# Shaping a nanobody against a SoxY domain

The nanobody studied here covers a patch of β-strands, their adjoining loops and a short helix on an Ig-like SoxY domain-containing protein from a Gammaproteobacteria bacterium. This surface mixes charged side chains, small nonpolar groups, aromatic rings and exposed backbone. Every structure and outcome described below comes from computation, not from measurement.

Target sequence: MANRRSLLATLAAAPVALGARAGVPSPVSVELPPIAETGNSVPIRVSVDSPMTADDHVRRIEIRVPGNPEPVAATYFFTPEAGVATIRTNVRLARTQRVTAIAEFSDGRQATGFADIVVTLGACVDEIYP

Starting nanobody: QVQLVESGGGLVQAGGSLRLSCAASGFTEDIYGSHWYRQAPGKEREWVAAISSRSGRTHYADSVKGRFTISRDNAKNTVYLQMNSLKPEDTAVYYCNVVIPLWGPNAERYWGQGTQVTVSS

The predicted pose of the binder on its target:
């Protein structure tokens, strides 16, 4: 989530800390179904709370899938003209895991969100043993 | 059809208050965020405030912080701008803007017709 002009990014050494506001929900929301029967094409929505103005916007969102051989699923770049910091897409999930989204804001600040998902990958016919 | 209908503008004395409303109708998709912009005569349109549909978190331009409050009624699909301690410099046409997410990182913006706010000294 972006806050201020790029000049204020040089002041980021001041007390702007992402975790300093304990109890405040992350501005990054990750939506996944709690269970997917296969991981081939799982719908995901990532949203970042940002006004998307010239001075205060999301620059980049990275979706991470650490349970996959390639742990960065996608990276998306934004400008204020996009008007929104949201992504609606599908991801491939190799297994049960925590999917993480990392947002970088115009002032260099970062925030993360996540969702857990169970991938059962043919649980009713394949790899089930008595 | 998709419509944004703004209301609540008018003439008010400095120090007074107004409440703007933006009612959205005809949208079949989730609205991601709502914004207020304003444009004074001879000036470029400037951003005033934003509210996230999901988190409810609000953001304000420095020029209005502490005086203006943006809020949203999700049941009525309406966004409000409460404007207190109005100054002649707040005189402008106020525009509602909503953003609809599309596939991938894409999005579409919709604008209202504008409502005039005039603050007399």

Residues are numbered sequentially along each chain, not by an antibody scheme. At the start, the binder's CDR2 lies against the target loop containing Asp49 and Pro51, and CDR1 sits over target Val84 and Thr86. CDR3 follows the target from Gly83 to Asn90 and reaches its Tyr76 and Phe78.

Each step makes one or more substitutions in the baseline, the best design so far. Substitutions always refer to the binder.

## The strand face around Val84 and Thr86

Step 1 makes Y32K in CDR1, where Tyr32 rests against target Ser47, Val84 and Thr86. The substitution is predicted to be neutral, so the baseline stays. Lys32 keeps only the Val84 contact and brings its positive charge near target Arg45. That this costs so little suggests the aromatic ring is not a major anchor.

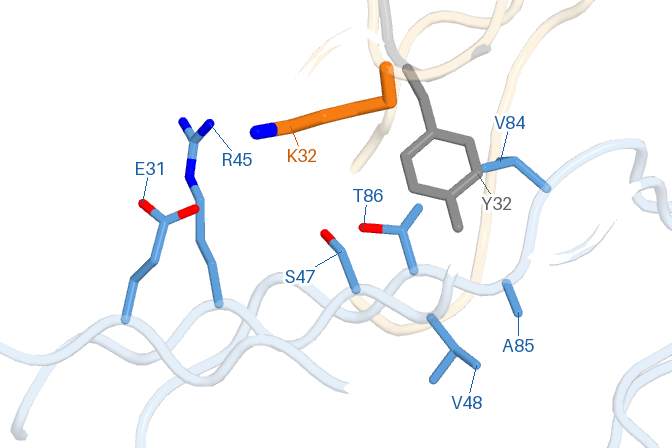
Y32K, with the old side chain in gray, the new one in orange, and target residues including Arg45, Ser47, Val84 and Thr86 in blue. These views use one predicted model apiece and draw its polar contacts as dashes; only those that persist from model to model count as bonds in the text.

Step 2 pairs P101E and L102R in CDR3. Pro101 lies against target Thr86, while Leu102 only grazes target Arg88. The pair is computed to be strongly favorable and enters the baseline.

Glu101 forms salt bridges with target Arg45 and Arg88 and a hydrogen bond to Thr86, whereas Arg102 finds no lasting partner. The nanobody also shifts: among other changes, its Asp30 pairs with target Arg88, while its Trp103 and Gly104 lose some of their hold on that strand. An acid placed between two arginines is the likeliest source of the gain, although this step cannot separate the two substitutions.

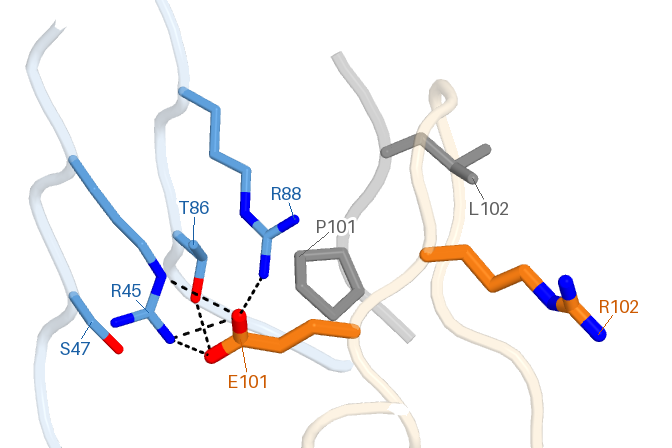
P101E and L102R beside target Arg45, Ser47, Thr86 and Arg88.

## The Asp49 loop and neighboring strands

Step 3 combines Y32I in CDR1 with S52Y and R54E in CDR2. In the current pose, Tyr32 hydrogen-bonds to the target backbone at Val48, Ser50 and Ala85, Ser52 hydrogen-bonds to target Asp49, and Arg54 touches target Ser29. Together they are predicted to be beneficial, and all three are carried forward.

Ile32 lies against target Val84 and Thr86, and Tyr52 takes over the backbone bonds to Val48 and Ser50. Glu54 pairs with target Arg45, though it also approaches the like-charged Glu31. The pose moves again, adding hydrogen bonds from binder His35 and His59 to target Gly83 and Asp49, respectively, while binder Asp30 loses its salt bridge and Ser55 its hydrogen bond. Tyrosine's longer reach may help seat CDR2, but the credit belongs to the set.

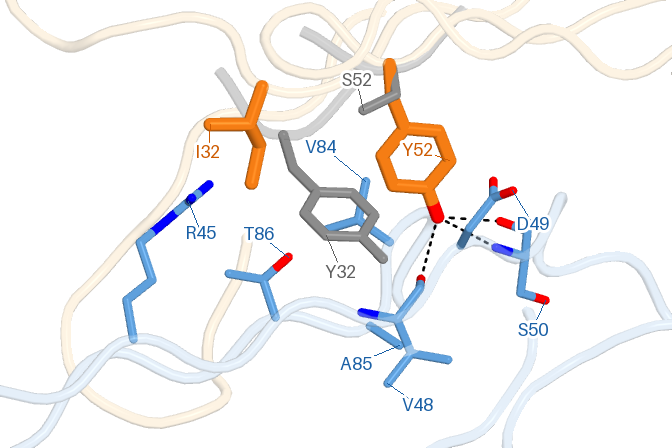
Y32I and S52Y, with the old binder laid onto the new pose, near target Val48, Asp49, Ser50, Val84 and Thr86.

Step 4 introduces G33M in CDR1, where Gly33 makes only faint contact with target Val84. This is computed to be favorable, and Met33 joins the baseline. Its side chain settles against target Pro51 and Val84, while binder Tyr52 gives up its packing against Ser50 and Val84. A flexible, nonpolar side chain probably fills space that glycine leaves empty.

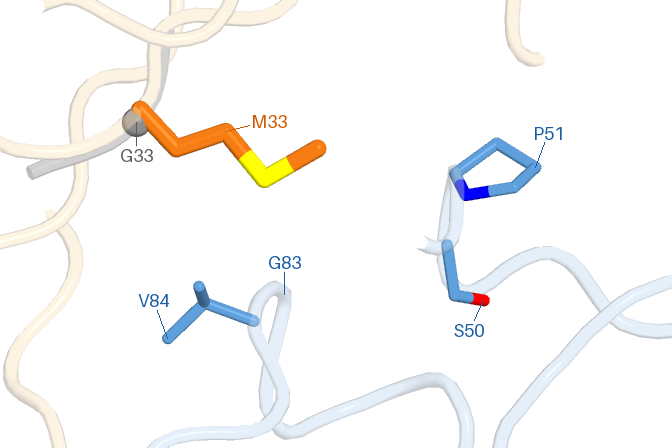
G33M among target Ser50, Pro51, Gly83 and Val84.

Step 5 tests E54Q, removing the charge that pairs with target Arg45 and sits close to target Glu31. The change is predicted to be neutral, and Glu54 remains. Gln54 has no consistent contact, and binder Met33 slips off target Pro51. Losing an attraction and a repulsion together may leave the balance much as it was.

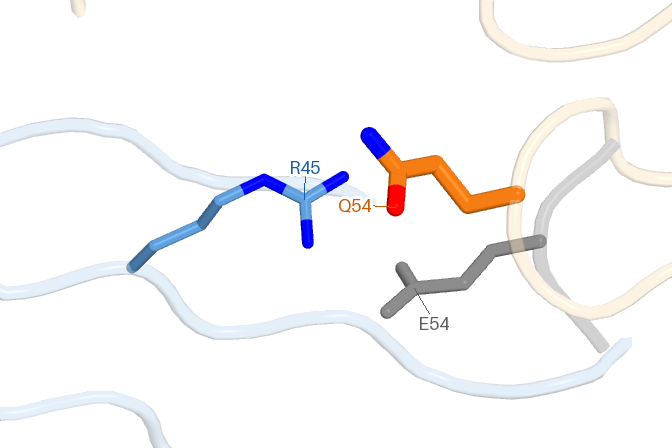
E54Q near target Arg45.

Step 6 makes Y52W and R57P in CDR2 and G104L in CDR3. Tyr52 bonds to the backbone of target Val48 and Ser50, and Arg57 forms a salt bridge with target Asp49. In this baseline, Gly104 again shares a backbone hydrogen bond with target Arg88. The combination is predicted to be strongly deleterious and is discarded.

Trp52 hydrogen-bonds to Asp49 in place of the backbone, Pro57 touches Asp49 without pairing with its charge, and Leu104 merely brushes target Thr86. Binder Glu54 also loses its salt bridge. Giving up polar contacts in two loops at once plausibly explains the drop.

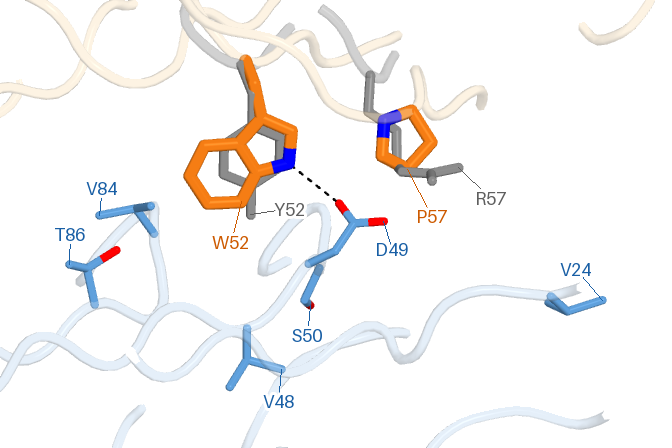
Y52W and R57P with target residues including Val48, Asp49, Ser50 and Val84.

## From the short helix across the strands

Step 7 brings together E54R, G104M and R109K. Glu54 pairs with target Arg45, and Gly104 bonds to the backbone of target Arg88. Arg109, in CDR3, hydrogen-bonds to the backbone of Glu81 in the target's helix and leans on its Gly83. The set is computed to be highly unfavorable, leaving the baseline unchanged. The variant cannot be placed reliably on the target, so there are no new contacts to explain the loss.

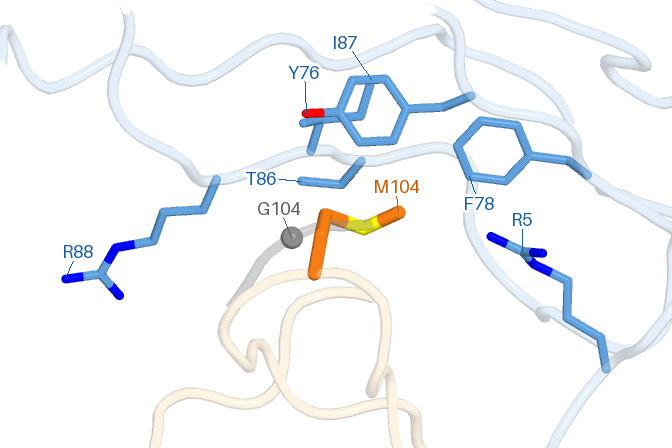
G104M with target residues including Tyr76, Phe78, Thr86 and Arg88.

In step 8, Y52D and R109S replace two side chains that bond to target backbone, Tyr52 at Val48 and Ser50, and Arg109 at Glu81. The pair is predicted to be severely deleterious and is not kept. No dependable pose emerges. Both replacements may be too short to reach the old partners, but their separate effects are unknown.

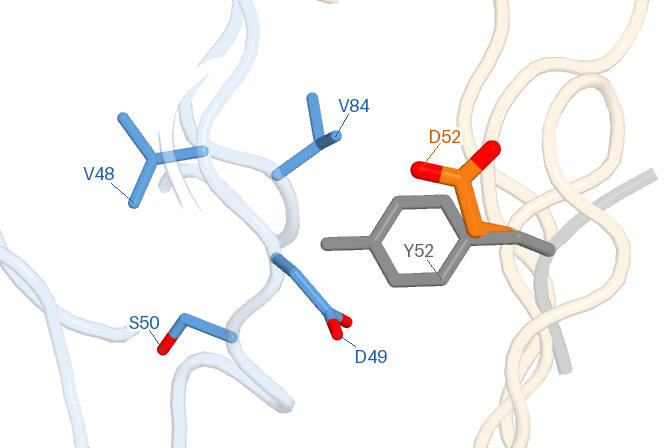
Y52D beside target Val48, Asp49, Ser50 and Val84.

Step 9 returns to CDR1 with I32T, where Ile32 contacts target Val84 and Thr86. The substitution is predicted to be beneficial and becomes part of the baseline. Thr32 only skims target Arg45, Val84 and Thr86, so the contacts do not explain the gain. As in step 1, close packing at this position appears dispensable.

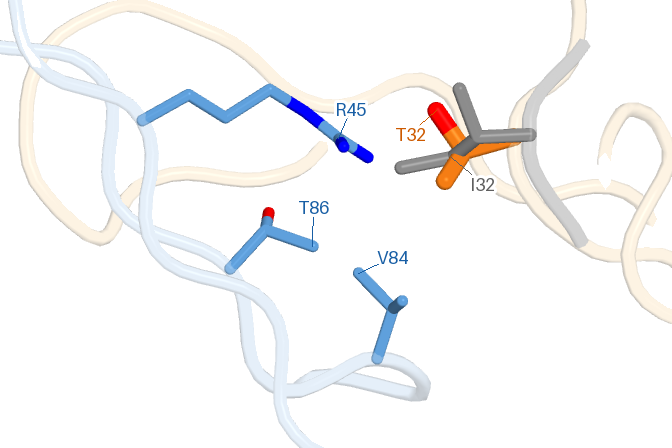
I32T near target Arg45, Val84 and Thr86.

## CDR3 along the Arg88 strand

Step 10 makes G104N alone, at the glycine whose backbone bonds to that of target Arg88. It is computed to be strongly unfavorable, and Gly104 stays. Asn104 preserves the bond, and binder Tyr52 even gains contact with target Val84, so lost contacts are not the explanation. The loop may need a backbone shape or tight fit that only glycine allows, which would also agree with the leucine and methionine variants in steps 6 and 7.

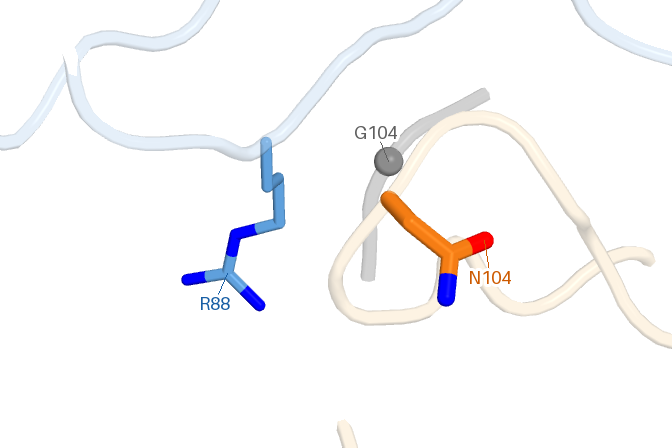
G104N next to target Arg88.

Step 11 combines E101I with R109K. Glu101 bridges target Arg45 and Arg88 and lies against Thr86, while Arg109 meets target Glu81 and Gly83. Predicted to be highly deleterious, the pair is set aside. The variant has no trustworthy pose. Isoleucine cannot form the salt bridges, which is a plausible cause, but the lysine may contribute too.

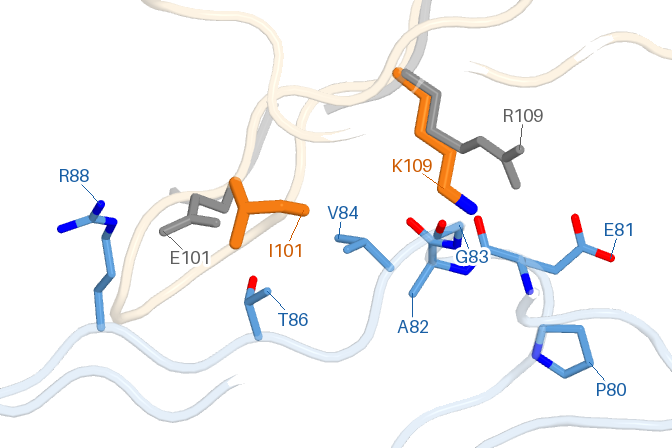
E101I and R109K, with the variant laid onto the earlier design's pose, near target Glu81, Gly83, Thr86 and Arg88.

Step 12 changes only the glutamate between target Arg45 and Arg88, with E101M. The result is computed to be very unfavorable, so the baseline keeps Glu101. Met101 fits against target Arg45, Thr86 and Arg88, and binder Tyr52 gains contact with target Val84, but both salt bridges are gone. Because packing survives, the negative charge is probably what this site rewards.

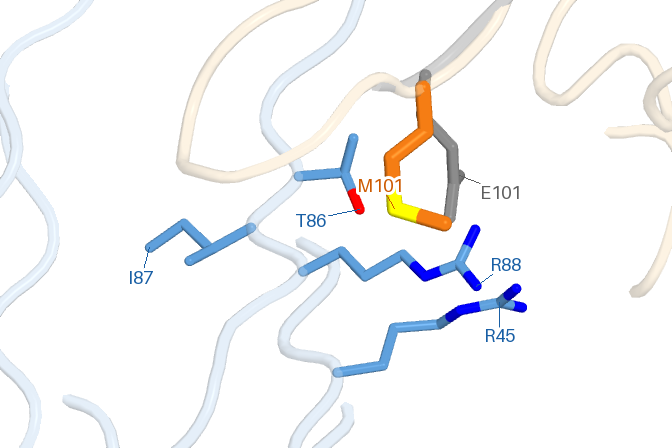
E101M among target Arg45, Thr86, Ile87 and Arg88.

## The aromatic pair, the helix and the Asp49 loop

Step 13 alters CDR3 with P105V, A107G and R109Q. Pro105 sits against target Tyr76 and Phe78, Ala107 lightly touches target Ala82 and Val84, and Arg109 bonds to the backbone of target Glu81. These substitutions are predicted to be strongly deleterious and are dropped. With no reliable pose, the reason is uncertain. Removing a proline and adding a glycine could loosen the loop, just as the arginine facing the helix is lost.

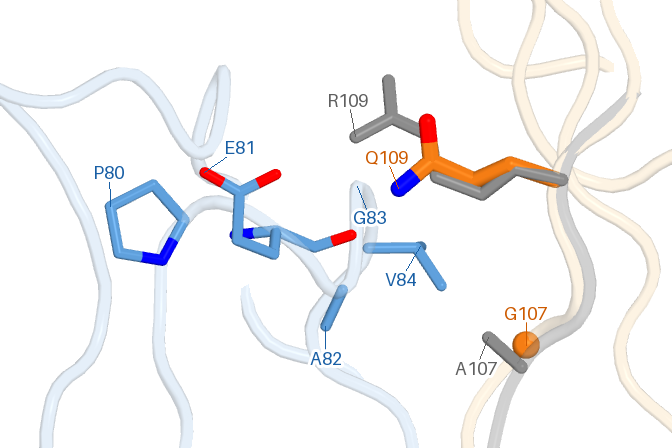
R109Q and A107G, with the variant laid onto the earlier design's pose, beside target Pro80 through Val84.

Step 14 makes R57K in CDR2, where Arg57 lies against target Asp49 and forms a salt bridge with it. The exchange is predicted to be neutral, and Arg57 is retained. Lys57 hardly reaches Asp49, which suggests that this salt bridge matters much less than those of binder Glu101, at least while a positive charge remains nearby.

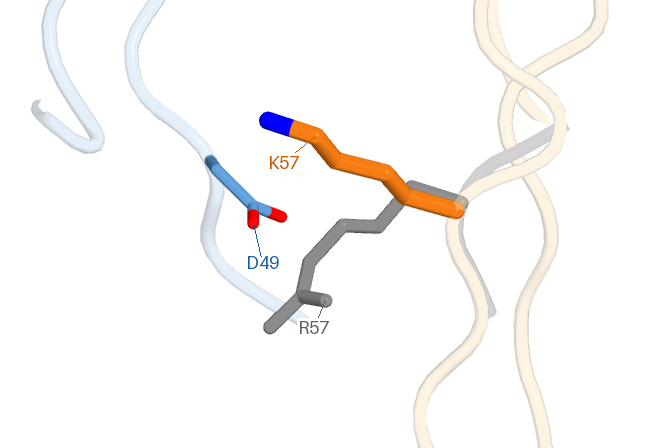
R57K beside target Asp49.

Step 15 applies R109N alone, replacing the arginine that bonds to target Glu81 and rests on Gly83. It is computed to be highly unfavorable and is not adopted. Asn109 hydrogen-bonds to the backbone of target Glu81 and Ala82 but no longer lies against Gly83. Hydrogen bonding alone therefore seems insufficient. Arginine's reach and flat, charged tip may be what counts, a reading consistent with the combinations that put lysine, serine or glutamine here.

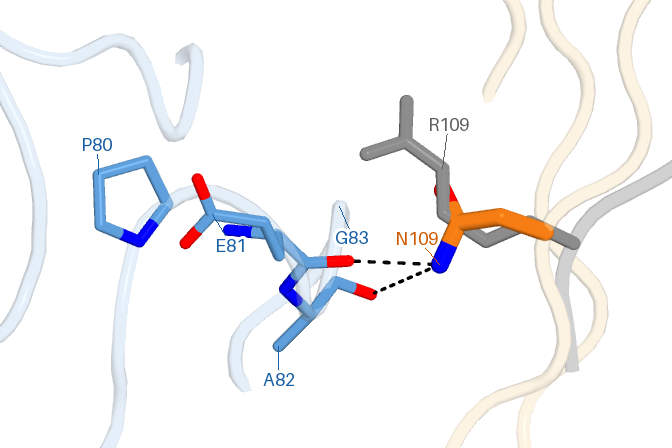
R109N near target Pro80, Glu81, Ala82 and Gly83.

Step 16 combines Y52K, W103D and P105K. Tyr52 bonds to the backbone of target Val48 and Ser50, Trp103 covers target Arg88, Thr89 and Asn90, and Pro105 meets target Tyr76 and Phe78. The set is predicted to be severely deleterious, and the baseline stands. No credible placement is found. Exchanging three rings for charged side chains probably removes much of the fitted surface, though no single substitution can be blamed.

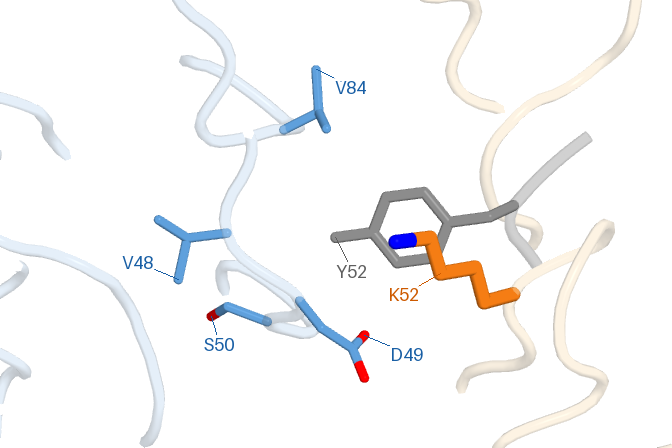
Y52K with target Val48, Asp49, Ser50 and Val84.

## The whole interface

The best design is the baseline reached in step 9, which differs from the start by Y32T, G33M, S52Y, R54E, P101E and L102R. Taken together, these are computed to be strongly favorable, and the interface is modelled with confidence.

Final nanobody: QVQLVESGGGLVQAGGSLRLSCAASGFTEDITMSHWYRQAPGKEREWVAAIYSESGRTHYADSVKGRFTISRDNAKNTVYLQMNSLKPEDTAVYYCNVVIERWGPNAERYWGQGTQVTVSS

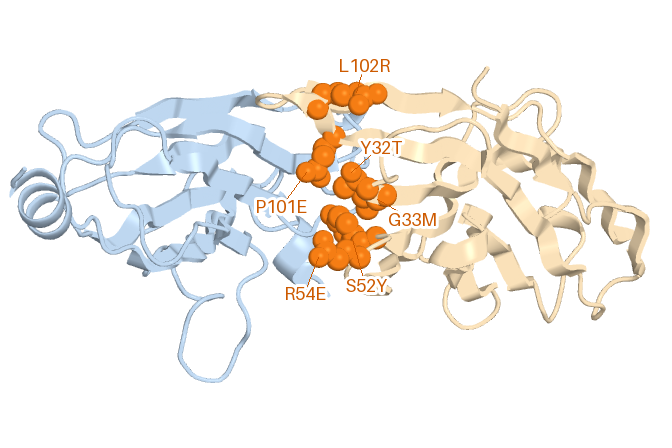
The whole final complex, with the target in pale blue, the binder in pale orange, and side chains that differ from the start as orange spheres.

The predictions most clearly favor three CDR3 residues, each tested by a single substitution: a negatively charged Glu101 between target Arg45 and Arg88, Gly104 against the Arg88 backbone, and Arg109 at the target's short helix. In CDR1, they favor a nonpolar methionine at position 33 over target Val84, and threonine rather than isoleucine at position 32.

Binder Tyr52, Trp103 and Pro105 also look worth keeping, although they change only in combinations. The tyrosine offers a hydroxyl to exposed target backbone, while the tryptophan and proline supply rings for packing. Binder His35, Trp47, His59 and Val99 contribute further modelled contacts but are untested. CDR2 has some latitude, tolerating glutamine at 54 and lysine at 57.

The predictions argue against swapping the acid at 101 for a nonpolar group, adding a side chain at 104, shortening Arg109, or replacing the interface rings together with charged groups. They favor a binder that matches the target's paired arginines, hydrogen-bonds to its exposed backbone and preserves the shape of CDR3.